The target is a transcriptional repressor, or possibly one domain of it.

Target sequence: MRKAPLGPGRRQTEQRRLVWDAIQALGAHCTPEEITARIQAERPSFPRSTVYRALEAFTVAGALRPVRLGAGPTHYEIAGEDHQHAICQVCEGILHLEDSLLEELEEHLEERHRFKPLRTEVLVIGVCDSCARSARPQRQGKRNLEHVHYGA

The binder is a 75-residue minibinder with this starting sequence: NVPPEQRIEENPKEQRKWRYTMRKAGYWLEDAQRRGDREGVRFLRRILRRLAAVEDVVELYGIMGQHQDFVRRNR

Predicted starting complex, target first:
């Protein structure tokens, strides 16, 4: 399927792209039901079967990875991304760092030191704004923190 | 017909991921060559050839995933 160029002959890709966009928008591992619901919010008649076929195609292509969490439905996550994180040591919330920050670090190493980065893993441990302002901060488990940018 | 949003050349975010993956795979190829890792060299050359030809966003992520698996195995 992916052997064809991106020219006019790629008929089935519009439906698959809607599924792909929904997965990207959900931002974390997701279930077929969550994906379907997100698409159907704008396209109420979008077939559930089309979602399942797209998930199979993406998995065969290696772009998605199925994750089974016990007896529940299969979850899916996008392959190929290692997220760099800041973790709040109080609530264990996770702030995903922007890829551009990692790229800037590696560019510095390449340009100023002629260093060829093979792997870069960044982990920042700190305290999120919510916990820093709370009188009773509590552990809430690993979850995504809201991306809020303060001041200049 | 493929909407422009499905092409790497129409998506700046995926263009950056493409360039980054090309660069990293290149560095890993040089390292594998230095170490005499013939299987790694063959694999990374295949990754680079696929990256040079890829136009579709979904295919790009598939290639990135295979490269990620290689990197993780070579810790």
């Amino acid at each position: 399927m992916r052997k064809a160029p991106l020219g006019p002959g790629r008929r089935q890709t519009e439906q698959r792209r809607l599924v792909w966009d929904a997965i990207q928008a959900l931002g974390a591992h997701c279930t077929p039901e969550e994906i379907t619901a997100r698409i159907q919010a704008e396209r109420p008649s979008f077939p559930r079967s089309t979602v399942y076929r797209a998930l199979e195609a993406f998995t065969v292509a290696g772009a998605l990875r199925p994750v089974r969490l016990g007896a529940g439905p299969t979850h899916y996550e996008i392959a190929g991304e290692d997220h760099q994180h800041a973790i709040c040591q109080v609530c264990e919330g996770i702030l995903h760092l922007e890829d551009s920050l990692l790229e800037e670090l590696e560019e510095h190493l390449e340009e100023r030191h002629r260093f060829k980065p093979l792997r870069t893993e960044v982990l920042v441990i700190g305290v999120c704004d919510s916990c820093a302002r709370s009188a009773r901060p509590q552990r809430q488990g690993k979850r995504n923190l809201e991306h809020v940018h303060y001041g200049a | 017909n493929v909407p422009p949003e499905q092409r790497i050349e129409e998506n700046p975010k995926e263009q950056r991921k493409w360039r980054y993956t090309m660069r990293k795979a290149g560095y890993w190829l040089e390292d594998a060559q230095r170490r005499g890792d013939r299987e790694g060299v063959r694999f990374l050359r295949r990754i680079l050839r696929r990256l040079a030809a890829v136009e579709d966003v979904v295919e790009l992520y598939g290639i990135m995933g295979q490269h990620q698996d290689f990197v993780r195995r070579n810790r």

The site spans helices, strands and loops of the target. It includes nonpolar side chains (W20, F58, L118), acidic ones (E81, D82, D99, E103, E106, E110) and basic ones (R17, R65, K116, R119). The binder meets it with an N-terminal loop and helices 1 and 3. All structures and outcomes here are computed, and experiments might show otherwise. Each round is compared with the template, the best design up to that point.

Round 1 changes the binder by Q6F, R7I, I8M and G62A, and the predicted effect is positive. In helix 3, A62 rests against target G62 and A63, which glycine only grazed, so its methyl group may improve the fit. In the loop, Q6 touched target T13 and R17, whereas F6, I7 and M8 make no lasting contact in this model. No single change can take the credit, and all four enter the template.

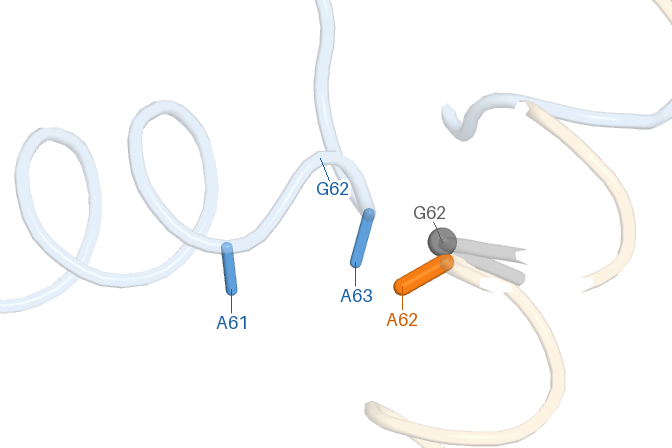
Binder G62A beside target A61, G62 and A63, with the old side chain gray, the new one orange and target residues blue. In every panel, a dashed line is a polar contact in that particular model; only those that persist from model to model count as bonds in the text.

Round 2 introduces W18K in helix 1, with a positive predicted effect. Neither side chain holds a contact with the target, so the benefit is presumably indirect. Binder P3 now meets target T13, and binder E5 and F6 settle against target R17, although helix 3 loses some packing. K18 is carried forward.

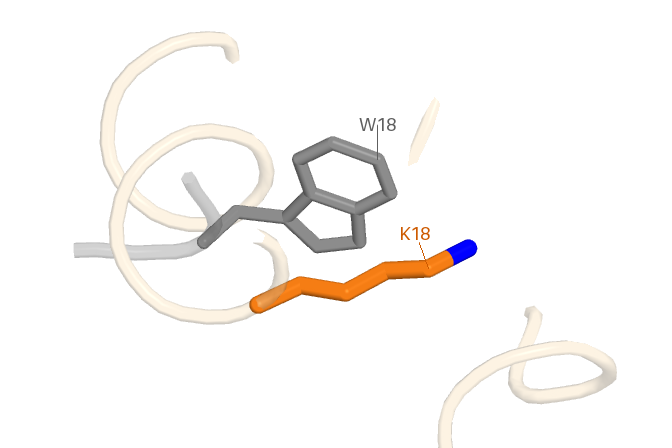
Binder W18K, with no target residue close enough to draw.

Round 3 combines F6D, K24R, Y27R and E30R, and the predicted effect is negative. The template's F6 lies against target T13, R16, R17, W20 and F58, while aspartate only brushes R17. In helix 1, R24 pairs with target D82, abandoning lysine's bonds to target E106 and the P117 and L118 backbone. Binder R27 gains salt bridges to target E106 and E110, but reversing the charge at position 30 removes the bridge to target K116.

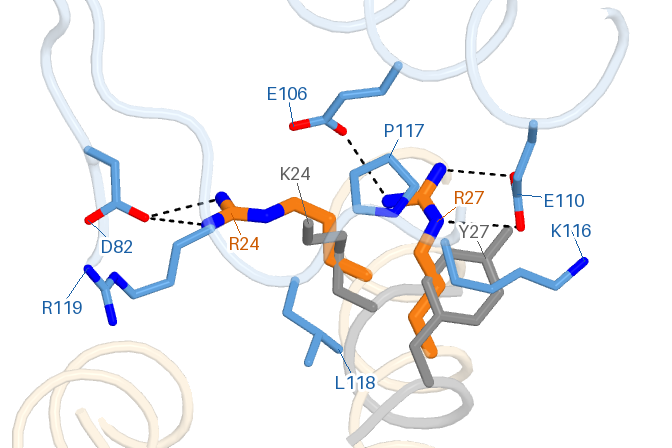
Binder Y27R and K24R near target D82, E106, E110, P117 and L118.

In round 4, F6L, K17R, K24R and D69R have a strongly negative predicted effect. Leucine keeps none of the phenylalanine's contacts. Binder R69 loses the salt bridge to target R65, as expected when an acid becomes a base. The arginines at binder positions 17 and 24 still find acidic partners, which suggests that more of the damage lies at positions 6 and 69.

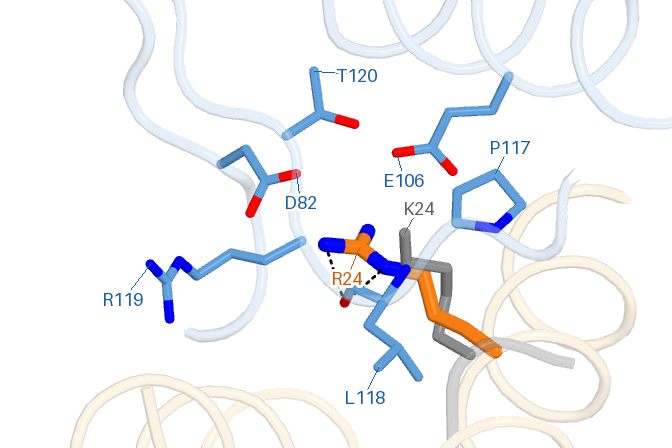
Binder K24R near target D82, E106, P117 and L118.

Round 5 makes I7P, E9P, Q68N and D69E, for a negative predicted effect. The loop prolines replace residues with no stable target contact. In helix 3, Q68 hydrogen-bonded to target R65, D82 and the backbone of G80 and E81, but the shorter asparagine reaches only G80. Binder E69 also fails to pair with target R65, leaving this polar network thinner.

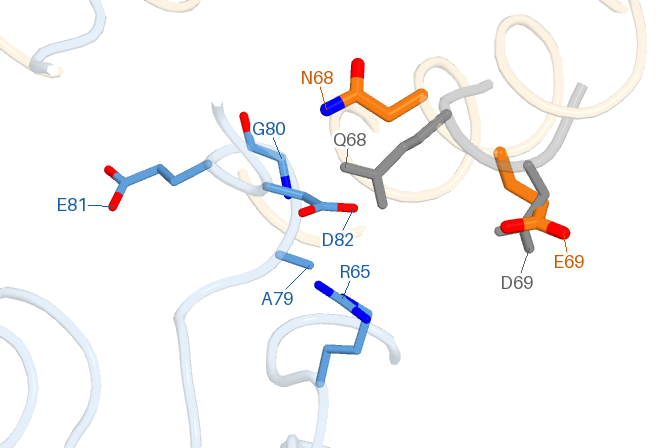
Binder Q68N and D69E near target R65, G80, E81 and D82.

For E9P and Q33R in round 6, the predicted effect is neutral. Neither loop position 9 nor helix 1 position 33 engages the target before or after, which probably explains the tolerance. The template stays as it is.

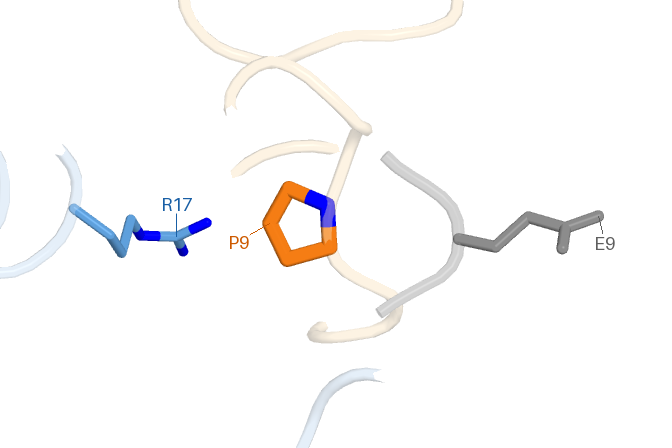
Binder E9P near target R17, with the old binder laid onto the new pose.

Round 7 brings together F6Q, A62G, H67F and R72N, and the predicted effect is negative. Binder Q6 gives up the aromatic packing around target R17 and W20, and glycine at position 62 only skims the target loop that alanine touched. Binder F67 finds no partner, while N72 removes a positive charge near target R65. Any relief from that removal appears to be outweighed.

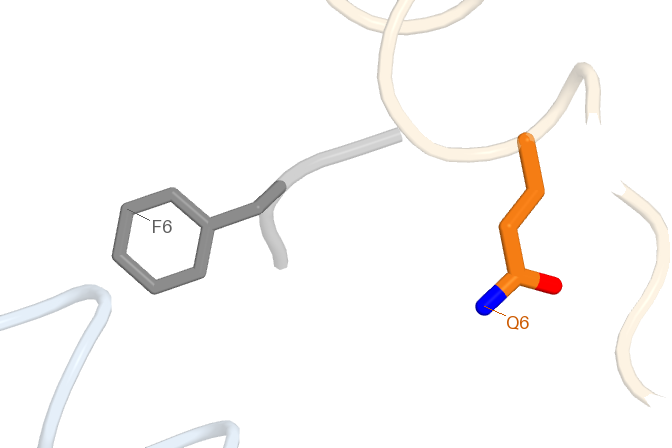
Binder F6Q, with the old binder laid onto the new pose and no target residue close enough to draw.

M64A alone, in round 8, is neutral in its predicted effect. The methionine in helix 3 lay against target G80, which alanine scarcely reaches. That packing seems dispensable, although rearranged polar contacts along helix 1 may compensate. The template keeps M64.

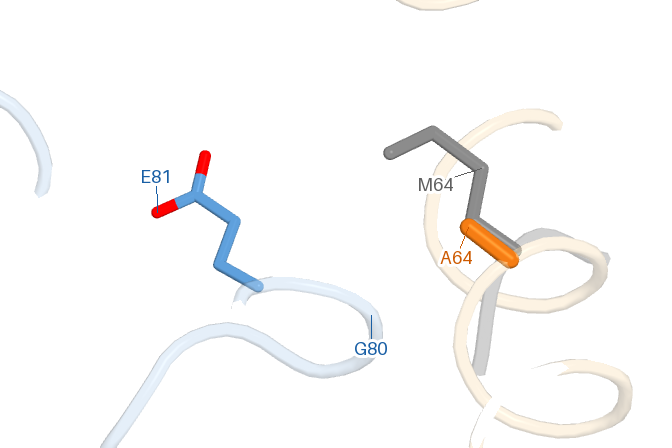
Binder M64A beside target G80 and E81.

Round 9 tests D69E by itself, and the predicted effect is negative. The charge is unchanged, yet the salt bridge to target R65 disappears, as does the backbone hydrogen bond from binder G65 to that arginine. Glutamate's extra methylene probably misplaces the carboxylate. A conservative substitution can thus be costly where a contact depends on reach.

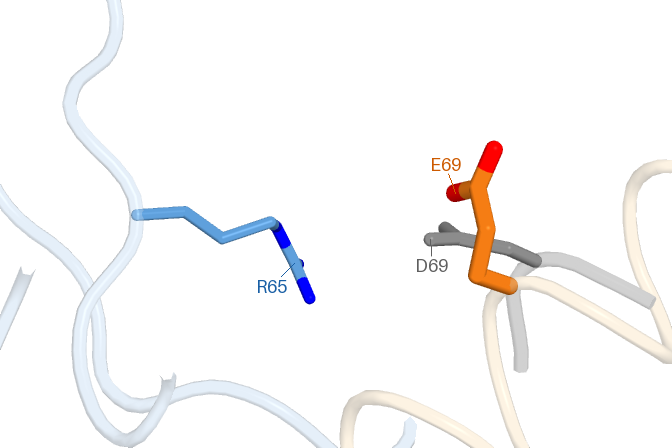
Binder D69E beside target R65.

Round 10 pairs K24G with G65I, and the predicted effect is strongly negative. The variant cannot be placed reliably on the target, so only the old contacts offer clues. Glycine at binder position 24 deletes the amine that bonded to target E106, P117 and L118, and may loosen helix 1. Isoleucine adds bulk where the backbone of helix 3 approached target R65.

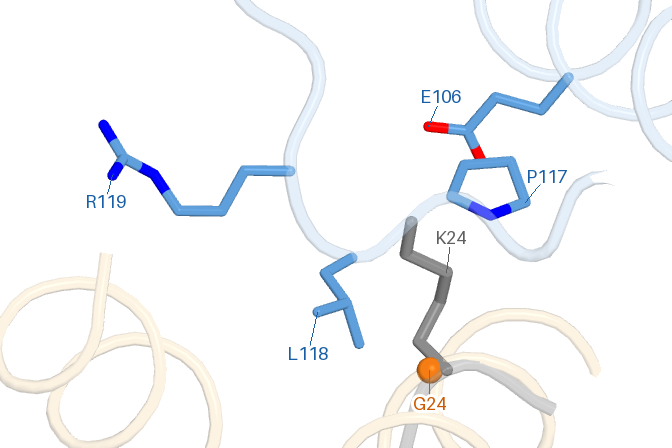
Binder K24G near target E106, P117 and L118, with the variant laid onto the template's pose.

With N11R and Y27F in round 11, the predicted effect is neutral. Binder F27 loses the hydrogen bond to target E110 but still lies against E110, K116 and P117, suggesting that the ring matters more than its hydroxyl. In the loop, R11 trades a hydrogen bond with target R17 for a salt bridge to target D21, while sitting near R17's like charge. Neither change is kept.

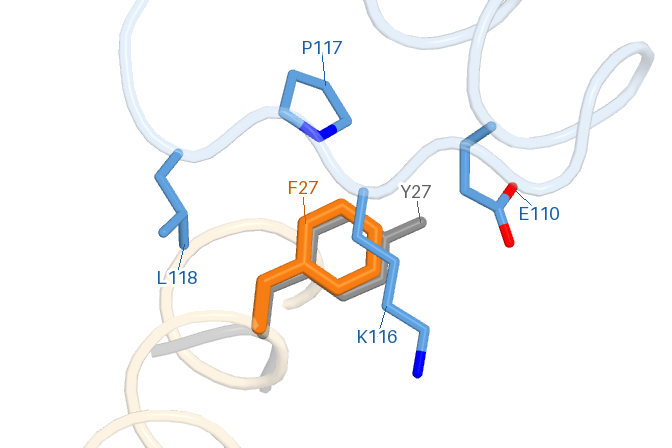
Binder Y27F near target E110, K116, P117 and L118.

Round 12 applies K17I, Y20L, E30Q and G65D, with a large negative predicted effect. Helix 1 loses its salt bridges to target E81, D99 and K116, along with the tyrosine's contacts to target E103 and E106. The binder adopts a different pose, with I17 against target L6 and D65 by target K3 and R10. The original polar contacts plausibly help to set its orientation.

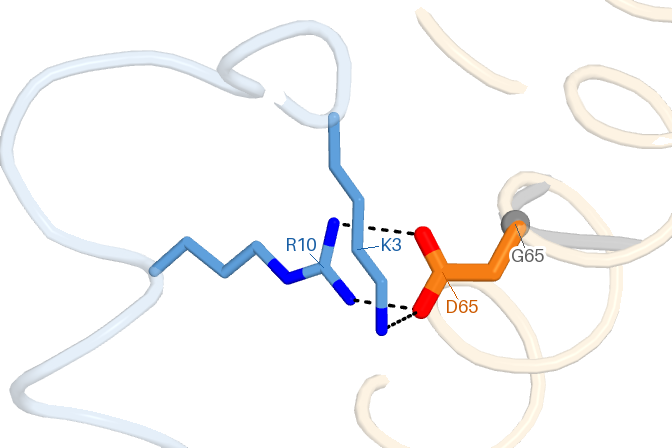
Binder G65D near target K3 and R10, with the old binder laid onto the new pose.

R23Y and Q68H follow in round 13, and their predicted effect is strongly negative. Binder Y23 leans on target K116 and L118 in place of the salt bridge to target E110. Binder H68 retains target G80 and D82 but lacks glutamine's hydrogen bonds to R65 and the loop backbone. Other helix 1 contacts shift too, and either change could be responsible.

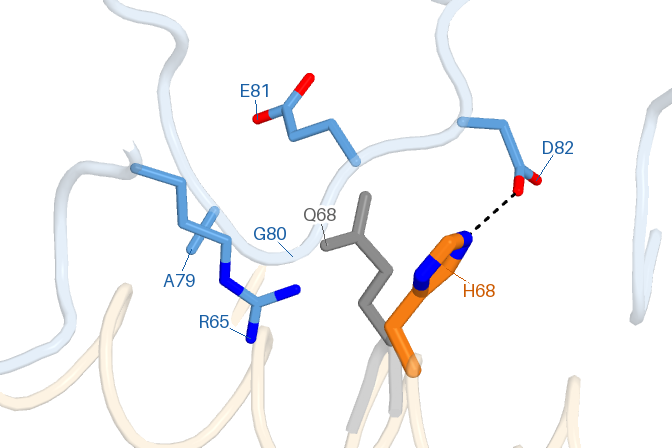
Binder Q68H near target R65, G80, E81 and D82.

Round 14 consists of F6D, K17R, V57I and Y61P, and gives a large negative predicted effect. Binder D6 pairs with target R17 but loses the ring's wider packing. Binder R17 holds target E81 without D99, and I57 makes only glancing contact. Binder P61 still touches target W20, A63 and I78, but loses target E81 and the hydrogen bond to Q24. Lacking a backbone NH, proline may also distort helix 3.

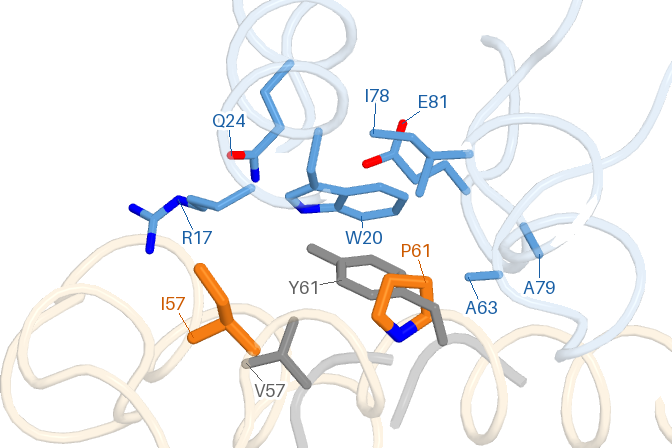
Binder Y61P and V57I near target R17, W20, Q24, A63 and I78.

In round 15 the changes are K24R, Y27T, Y61N and A62K, and the predicted effect is strongly negative. No dependable arrangement of the complex emerges, so the new contacts are unknown. Smaller polar residues replace the tyrosines that covered target K116 and P117 from helix 1 and target W20, A63 and I78 from helix 3. Lysine may also be too large where alanine met target G62.

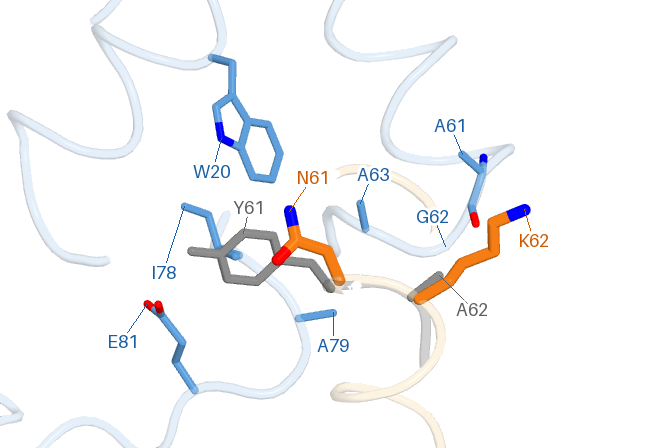
Binder Y61N and A62K near target W20, G62, A63 and I78, with the variant laid onto the template's pose.

Round 16 makes V71Q and R72N near the end of helix 3, and the predicted effect is positive. Binder Q71 only grazes target L118 and R119, where valine packed against R119, and N72 has no lasting partner. The gain may come from removing repulsion between binder R72 and target R65, though neither change is tested alone. R72N also appears in round 7, where the loss of F6 could have masked a benefit. Both changes join the template.

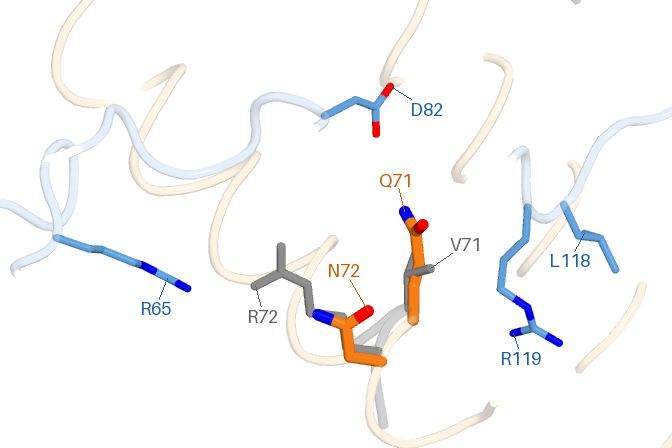
Binder V71Q and R72N near target R65, D82, L118 and R119.

Round 17 tests F6Q alone, with a negative predicted effect. Glutamine keeps none of the packing against target T13, R16, R17, W20 and F58, and binder E5 and N11 lose their hydrogen bonds to target R17. The phenyl ring suits both aromatic neighbours and the nonpolar stems of arginines, and it appears to hold the surrounding loop in place. F6 stays.

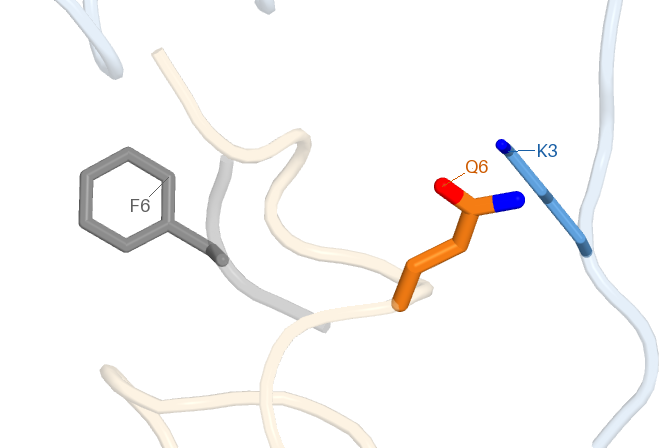
Binder F6Q with target K3, the old binder laid onto the new pose.

The best design overall is the one from round 16, carrying Q6F, R7I, I8M, W18K, G62A, V71Q and R72N. Relative to the start, their combined predicted effect is strongly positive, and the interface is modelled with confidence.

Final sequence: NVPPEFIMEENPKEQRKKRYTMRKAGYWLEDAQRRGDREGVRFLRRILRRLAAVEDVVELYAIMGQHQDFQNRNR

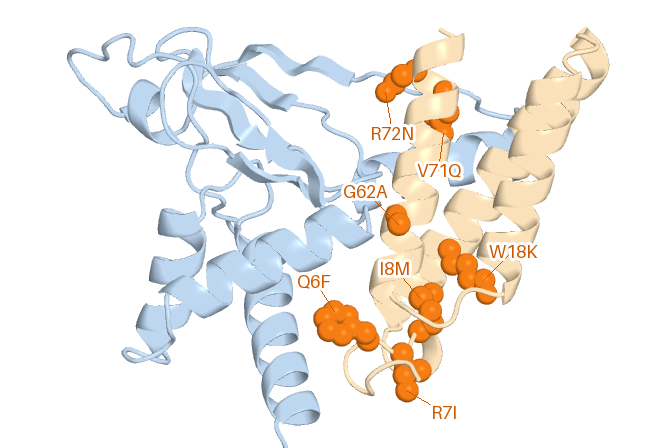
The final complex, with the target pale blue, the binder pale orange and side chains that differ from the start as orange spheres.

Against this target, the predictions favor aromatic packing supported by well-placed polar groups. The clearest preferences, each isolated by a single change, are phenylalanine at binder position 6, against target R17, W20 and F58, and aspartate at position 69, paired with target R65. Lysine is also preferred to tryptophan at position 18, for reasons that direct contacts do not explain.

Evidence from combined changes is less certain. In helix 1 it favors keeping K17, Y20, R23 and K24 opposite the target's acidic residues, an aromatic ring at position 27, and E30 opposite target K116. In helix 3 it favors Y61 against target W20, small residues at positions 62 and 65, glutamine at 68 to reach the target loop around G80, and neutral polar residues at 71 and 72. Binder positions 9, 11, 33 and 64 tolerate the substitutions tried. The predictions disfavor losing the aromatic anchors, lengthening the acid at position 69 and, more tentatively, placing positive charge near target R65, stripping helix 1 of its salt bridges, or putting proline or extra bulk where helix 3 lies closest to the target.